# Antibody side chains at the surface of an AraC family regulator

The target is an AraC family transcriptional regulator from Pseudomonadota: MALRKFHEDPARAWSVAQLAREAALSRSGFFERFSRVMGVSPMTYLLTWRMALAKQWLCQDKMAVSEVAQRTGYGSSSTFTVAFTRHTGVSPARYGRTKTPVIAAG

The starting antibody Fv, with heavy chain (HC) and light chain (LC) each numbered sequentially, is: VH: QVQLQQSGPELVKPGASVKISCKASGYFFTFFYWNWVKQRPGQGLEWIGRINPYNGKVNYSEKFKGKATLTADKSSSTAYMHLSSLTSVDSAVYFCARTHLIPIKGNNGPYWGQGTSVTVSS VL: DILLTQSPAILSVSPGERVSLSCRASQSVSNYLHWYQQRTNGSPRPLIKYASTLVSGIPSRFSGSGSGTDFTLNINSVESEDIADYFCQQVYSLPLTFGAGTKLELK

Predicted structure:
Amino acid sequence: MALRKFHEDPARAWSVAQLAREAALSRSGFFERFSRVMGVSPMTYLLTWRMALAKQWLCQDKMAVSEVAQRTGYGSSSTFTVAFTRHTGVSPARYGRTKTPVIAAG
Amino acid sequence: QVQLQQSGPELVKPGASVKISCKASGYFFTFFYWNWVKQRPGQGLEWIGRINPYNGKVNYSEKFKGKATLTADKSSSTAYMHLSSLTSVDSAVYFCARTHLIPIKGNNGPYWGQGTSVTVSS
Amino acid sequence: DILLTQSPAILSVSPGERVSLSCRASQSVSNYLHWYQQRTNGSPRPLIKYASTLVSGIPSRFSGSGSGTDFTLNINSVESEDIADYFCQQVYSLPLTFGAGTKLELK
Repeated sequence: MALRKFHEDPARAWSVAQLAREAALSRSGFFERFSRVMGVSPMTYLLTWRMALAKQWLCQDKMAVSEVAQRTGYGSSSTFTVAFTRHTGVSPARYGRTKTPVIAAG
Repeated sequence: QVQLQQSGPELVKPGASVKISCKASGYFFTFFYWNWVKQRPGQGLEWIGRINPYNGKVNYSEKFKGKATLTADKSSSTAYMHLSSLTSVDSAVYFCARTHLIPIKGNNGPYWGQGTSVTVSS
Repeated sequence: DILLTQSPAILSVSPGERVSLSCRASQSVSNYLHWYQQRTNGSPRPLIKYASTLVSGIPSRFSGSGSGTDFTLNINSVESEDIADYFCQQVYSLPLTFGAGTKLELK
């Protein structure tokens, strides 16, 4: 079964319990299976997914930092800026000024 | 343990087509790209393309456009590659490989199938 | 397309020697470079992901370094089981590309 909303709604305040329910698994069963298959915890994956979208929106789409913050589920531009800078080492504004190709992932 | 099971060897005549399968075990089939890679005997690896089974999007290497068609069946957790109008240069081992949709720094690696040998002989 | 040039093409070594295999990219791939081992008739086995992250289950004698255009795979004490072909792959941009490989053999 696919967890279709997980990738489509990155702003939602997902919990391990909600994701487990979508997968029809216990909380601990989901956490164990997800971590083993994906190589990171469910919440670490969500953070990484949000930051991947943010990078694309800042660099490719030239989206305003405030809109990126909203779309990635942060309560303010400053909260998002702290998280993004911690994740990438570069502020969102500086990141958005670079020309970066689409990262192939993987 | 993650396992990718590819379909068995194919021996075909020039001009024929083949369809190779790559079946994944476990959950989360739609959380990955499914890549296909060609390797001719004694040679290196060529990336053919990849499919995202969640949205059906495919990326092809330009060399393989018109030669390869990638599909996926979510209900059976199986990725497919169709190769058309086969000639002797298409004789190779073809691998499927599962990779993340985004860069993930965890220490588990990309996973590869065992390979499917395709031999085109007249 | 990003070209990956591996050197040397063939490397002959004695057991216990330290070896370094080079992969150079035609343009920066940041740290989006993987290393694989392939034994005769085998599937590619991932060794290192993202330039320096050792894959689970790979012996610690393997390590990777580099970023941008110049990357190195090290084997700090070669064992007979390490006889194989070694490939680098960039995952920075499409199309994904591989180096031509380095064949590691025993003297």

All structures and binding outcomes described here are computational predictions, not measurements.

## The third loops of HC and LC

The first variant is HC I104W + LC S93D. HC I104 rests against target V40, Y45 and T48, while LC S93 grazes target A104. Compared with the starting sequence, the variant shows a large loss of predicted affinity.

The tryptophan gives up target T48 and hydrogen-bonds to the target M38 backbone, which loses its bond to HC H100. The aspartate makes no lasting contact. The bulky indole may crowd the loop, though the two mutations are not tested separately.

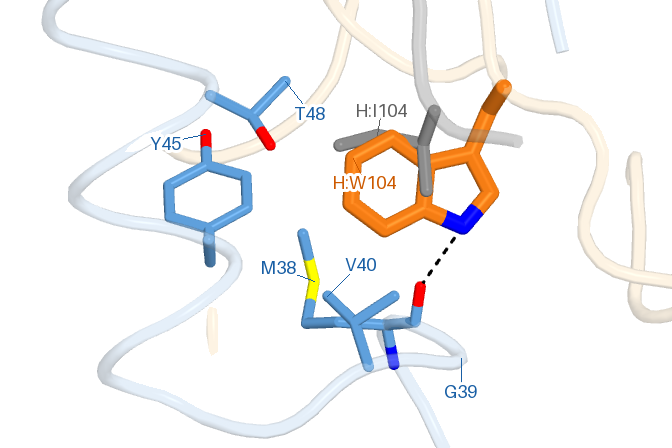
HC I104W near target M38, V40, Y45 and T48, with the old side chain gray, the new one orange and target residues blue. Only one of the repeated predictions is pictured each time, with dashes for its possible hydrogen bonds; the text goes by what most predictions agree on, which may be fewer bonds.

Next, HC I102F changes a residue that lies against target Y45, T48, W49 and A52. The bottom line is improved predicted binding, and this becomes the parent sequence.

Phenylalanine meets the same four residues, and its broad ring probably covers this partly aromatic helical patch better. Nearby, HC H100 gains a backbone hydrogen bond with target G106, although HC L101 leaves target W49 and HC I104 leaves target T48.

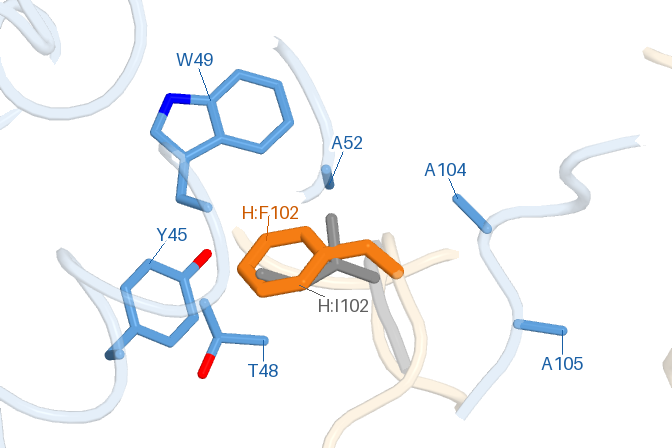
HC I102F beside target Y45, T48, W49 and A52.

In HC P103L + HC P110K + LC S93Y, the first proline contacts target A104, the second has no stable partner, and the serine brushes target I103. The predicted effect on binding is unfavorable, so the parent sequence stays.

The lysine bonds to the target G106 backbone and the tyrosine reaches target P101, but the leucine makes only glancing contacts and HC H100 loses its bond to target G106. Removing two prolines may loosen the loop enough to outweigh the additions.

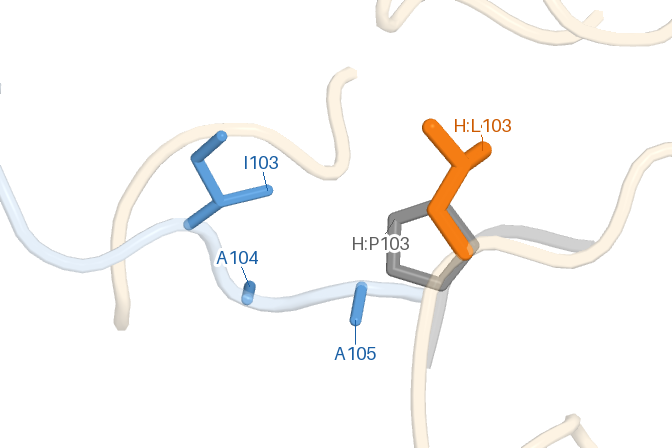
HC P103L beside target I103, A104 and A105.

HC Y27I + LC V91I + LC L94I alters two regions. HC Y27 touches target M1 and hydrogen-bonds to target R33, while LC V91 and LC L94 contact target A105 and I103, respectively. Predicted binding goes up, and all three mutations enter the parent sequence.

LC I91 lies against target A105 and G106 and forms backbone hydrogen bonds with A104 and A105. HC I27 meets target A23, and LC I94 only skims target A104. Better backbone pairing with the target's C-terminal tail is a plausible cause, but no single mutation can be credited.

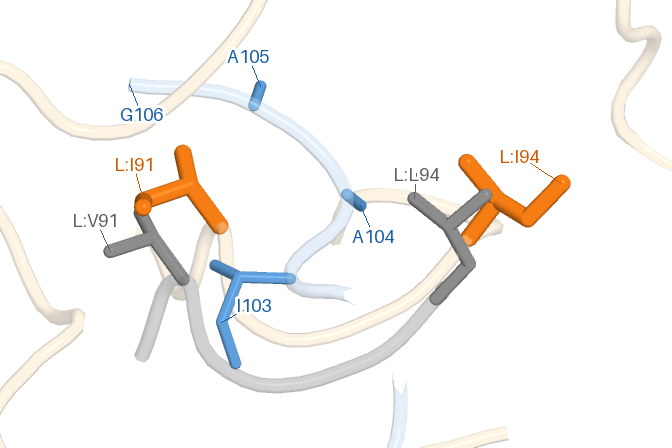
LC V91I + LC L94I along target I103 to G106.

## The aromatic HC contacts and the target helices

HC F28Y + HC Y33K + HC Y54P replaces three aromatics. HC F28 sits among target F30, R33, F34, V37 and M38, and HC Y33 grazes target A104. HC Y54 contacts target R4 and hydrogen-bonds to target E8. In the model, the combination appears to impair binding severely, and it is dropped.

HC Y28 contacts only target L3 and V37, the lysine brushes target A105, and the proline has no lasting partner. Lost helix packing and the lost E8 bond could both contribute.

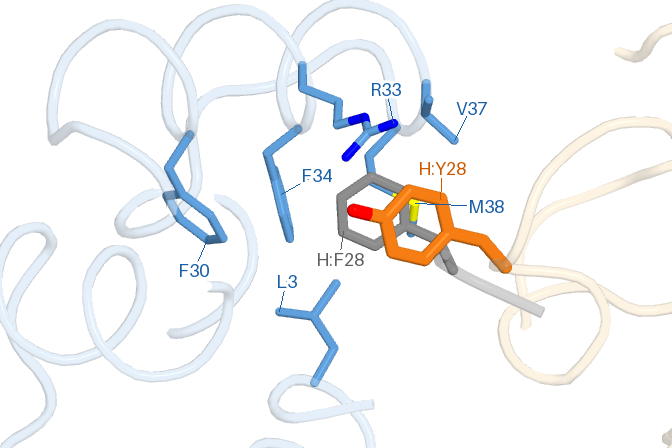
HC F28Y with target L3, F30, R33, F34, V37 and M38.

Now consider HC H100I + LC Y32L. The histidine bridges target M38 and G106, hydrogen-bonding to the backbone of each, and the tyrosine leans on target I103. This form is predicted to grip the target far less tightly and is not kept.

The variant cannot be placed reliably on the target, so its contacts are unknown. Isoleucine lacks histidine's hydrogen-bonding side chain, which may be part of the explanation.

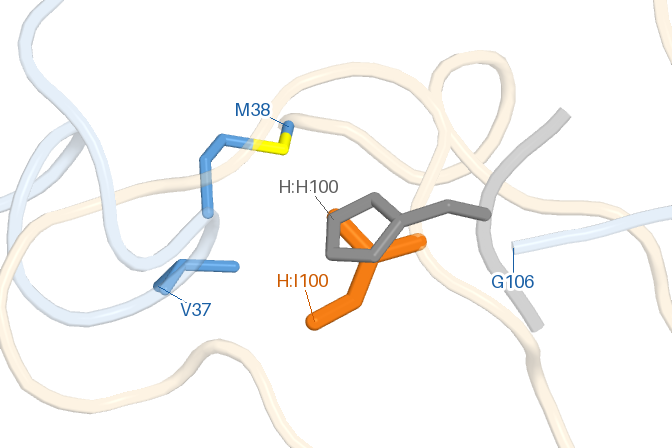
HC H100I laid onto the parent sequence's pose, with target V37, M38 and G106.

HC I27Y + HC F31Y + HC F102I combines two reversions with an added hydroxyl. HC I27 touches target A23, and HC F102 covers the target W49 patch. HC F31 nestles among target L3, F6, H7, F34, M38 and Y45. Relative to the parent sequence, the variant shows a large loss of computed affinity and is set aside.

HC Y27 regains target R33, and HC I102 keeps the same neighbors. HC Y31 bonds to the backbone of target M1, A2 and L3 but leaves F6, F34 and Y45. Its hydroxyl may draw the ring out of that aromatic pocket, though the reversions complicate the reading.

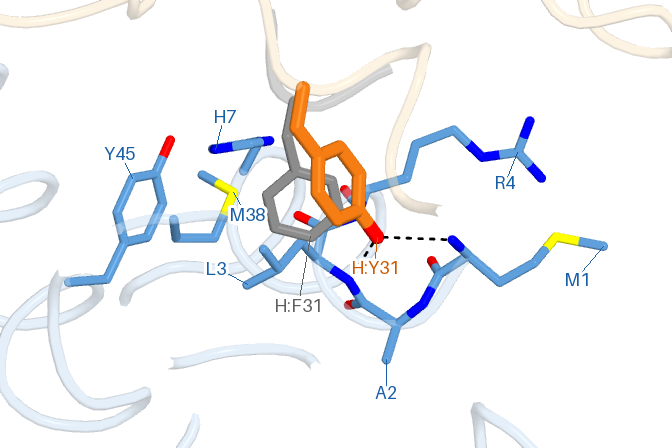
HC F31Y with target M1 to R4, H7, M38 and Y45.

HC F31H changes only the phenylalanine in that pocket. The result is much poorer predicted binding, so HC F31 stays.

Histidine touches target L3, R4 and H7 and bonds to the R4 backbone, abandoning F6, F34, M38 and Y45. HC F28 also loses target F30 and R33. Both polar rings trade hydrophobic packing for hydrogen bonds, suggesting that the pocket prefers a nonpolar ring.

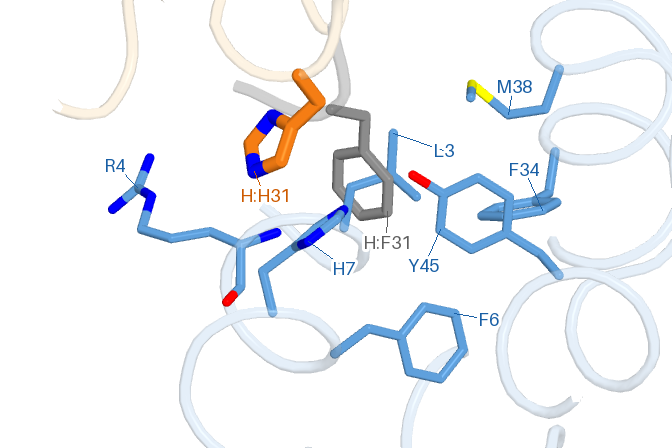
HC F31H with target L3, R4, F6, H7, F34, M38 and Y45.

HC F102I, now on its own, removes the ring lying against target Y45, T48, W49 and A52. Its computed effect on binding is unfavorable, and phenylalanine is retained.

Isoleucine reaches the same residues, but HC H100 loses its hold on target G106 and HC F28 loses target M38. This mirrors the forward mutation and suggests that the ring also helps position its neighbors.

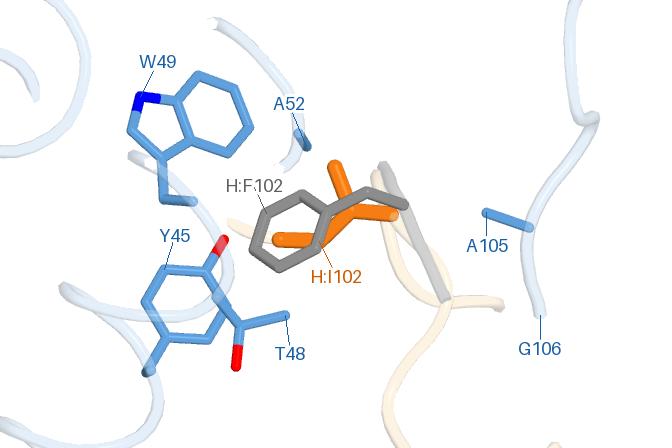
HC F102I beside target Y45, T48, W49 and A52.

## The rim of the interface

In HC I27G + HC V58T, the isoleucine contacts target A23, while the valine has no persistent target contact. Modelled binding goes up, making this the parent sequence.

The glycine just brushes target V37, the threonine still has no partner, and framework residue HC V2 now settles against target V37. Glycine may give the start of the chain room to approach, but the contacts cannot apportion the gain between the mutations.

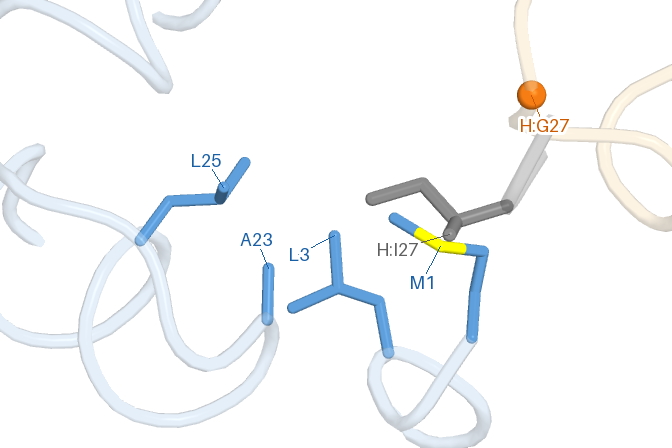
HC I27G near target M1, L3, A23 and L25.

HC N107G changes a residue whose backbone hydrogen-bonds to that of target G39. It appears to impair binding in the prediction and is not carried forward.

Glycine barely reaches target G39, and the bond disappears, as do the contacts of HC V2 with target V37 and HC L101 with target H7. Added flexibility is a likely cause, since even a backbone bond depends on the conformation a residue favors.

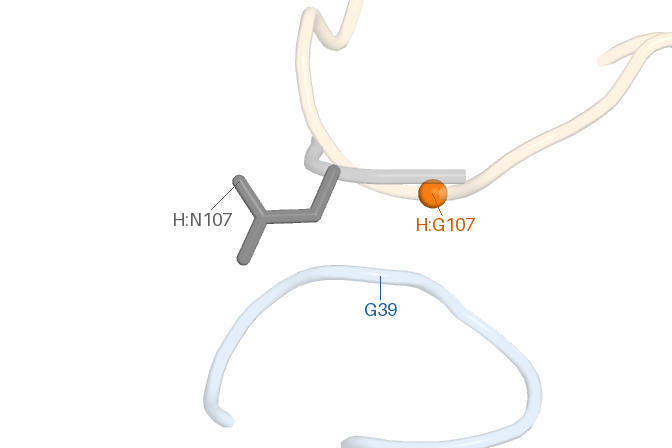
HC N107G beside target G39.

## Around target Y45 and the C-terminal tail

HC R50P + HC F102M + LC S93V comes next. The arginine bonds to the target A104 backbone, the phenylalanine covers the target W49 patch, and the serine grazes target A104. This form is expected to hold the target far less tightly, and the parent sequence stands.

The binder shifts on the target. Methionine keeps the patch contacts and valine skims target P101, but proline loses the A104 bond and HC F31 leaves target F6. Proline may also distort the local backbone, although its share of the loss is unknown.

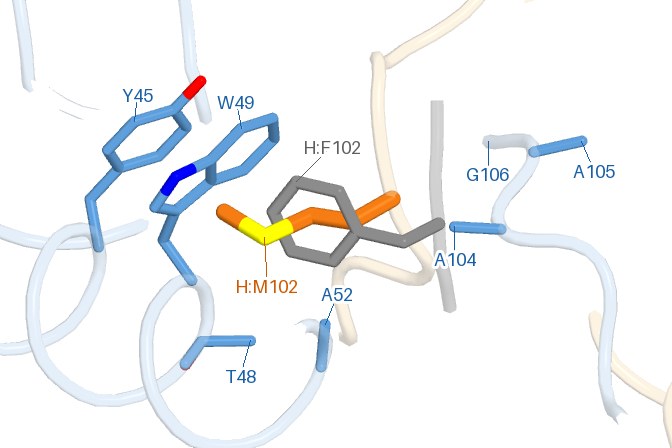
HC F102M with target Y45, T48, W49, A52 and A104 to G106.

HC I104Q places an amide where isoleucine meets target V40, Y45 and T48. Compared with the parent sequence, it shows a large loss of predicted affinity and is discarded.

Glutamine keeps target V40 and Y45 but loses T48, and HC H100 loses its bond to target M38. The tryptophan variant shares both losses, so a compact hydrophobic side chain probably seats this loop best.

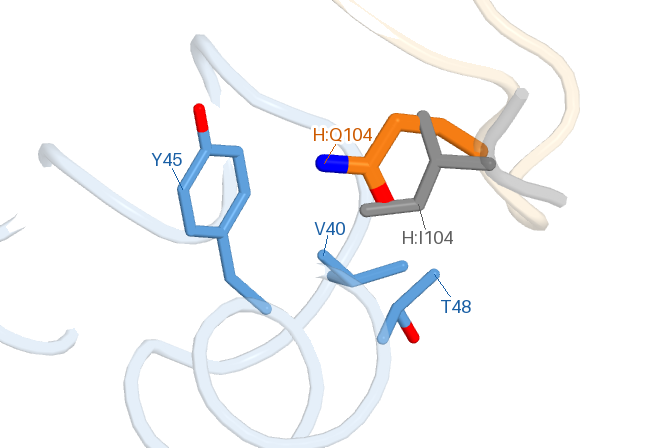
HC I104Q beside target V40, Y45 and T48.

HC F102N substitutes an amide for the ring on target Y45, T48, W49 and A52. The bottom line is much poorer modelled binding, so the ring stays.

Asparagine bonds to the target Y45 backbone but no longer reaches A52, and HC R50 loses its bond to target A104. The new hydrogen bond apparently cannot repay the lost nonpolar surface.

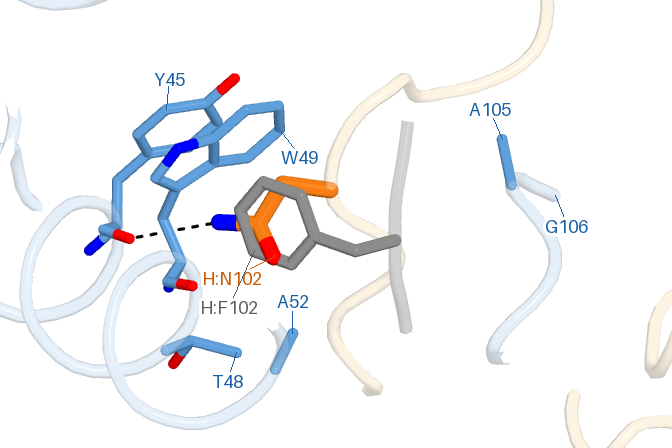
HC F102N beside target Y45, T48, W49 and A52.

In HC F28Y + HC R50F + HC K105V, the phenylalanine lies on the helix around target F34, the arginine bonds to target A104, and the lysine grazes target V40. The predicted effect is strongly unfavorable, and the variant is dropped.

No dependable model of the complex emerges, so contacts cannot explain the result. Both variants containing HC F28Y fare badly, as do both replacing HC R50, but neither change is ever isolated.

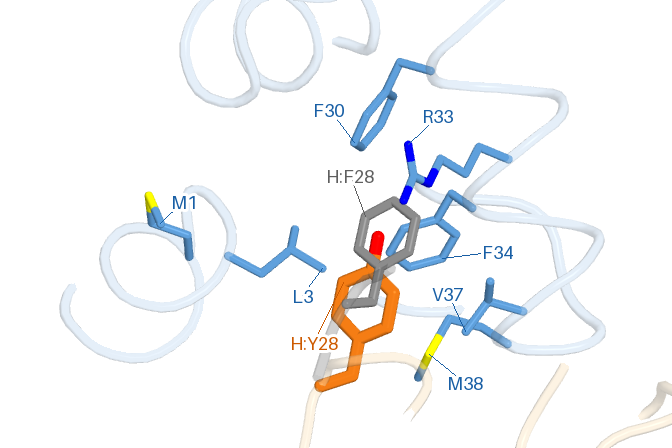
HC F28Y with target F30, R33, F34, V37 and M38.

## The whole interface

The best design carries HC Y27G + HC V58T + HC I102F + LC V91I + LC L94I and is predicted to bind far better than the start: VH: QVQLQQSGPELVKPGASVKISCKASGGFFTFFYWNWVKQRPGQGLEWIGRINPYNGKTNYSEKFKGKATLTADKSSSTAYMHLSSLTSVDSAVYFCARTHLFPIKGNNGPYWGQGTSVTVSS VL: DILLTQSPAILSVSPGERVSLSCRASQSVSNYLHWYQQRTNGSPRPLIKYASTLVSGIPSRFSGSGSGTDFTLNINSVESEDIADYFCQQIYSIPLTFGAGTKLELK

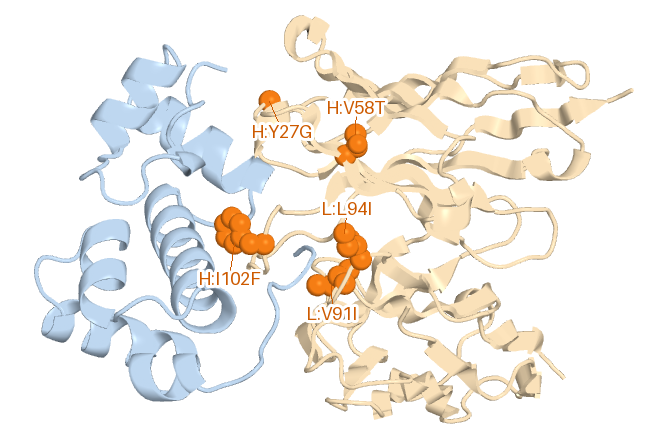
The final complex, with the target pale blue, the binder pale orange and side chains that differ from the start as orange spheres.

The predictions favor nonpolar side chains on the target's helices. The clearest cases are phenylalanine at HC 31 in the pocket of target F6, F34 and Y45, phenylalanine at HC 102 against target W49, and isoleucine at HC 104 beside target V40.

Around that core, they favor keeping HC F28 on the target F34 helix and preserving hydrogen bonds to the target backbone. HC Y54 bonds to target R4, while HC R98, HC H100, HC N107 and HC N108 hold target R36 to G39. HC R50, HC H100, LC I91 and LC Y92 secure the tail. Glycine at HC 27 and isoleucine at LC 91 are supported only as parts of combinations.

The predictions disfavor polar replacements in the hydrophobic core, glycine at HC 107, and variants that gain a contact at the cost of the existing backbone bonds.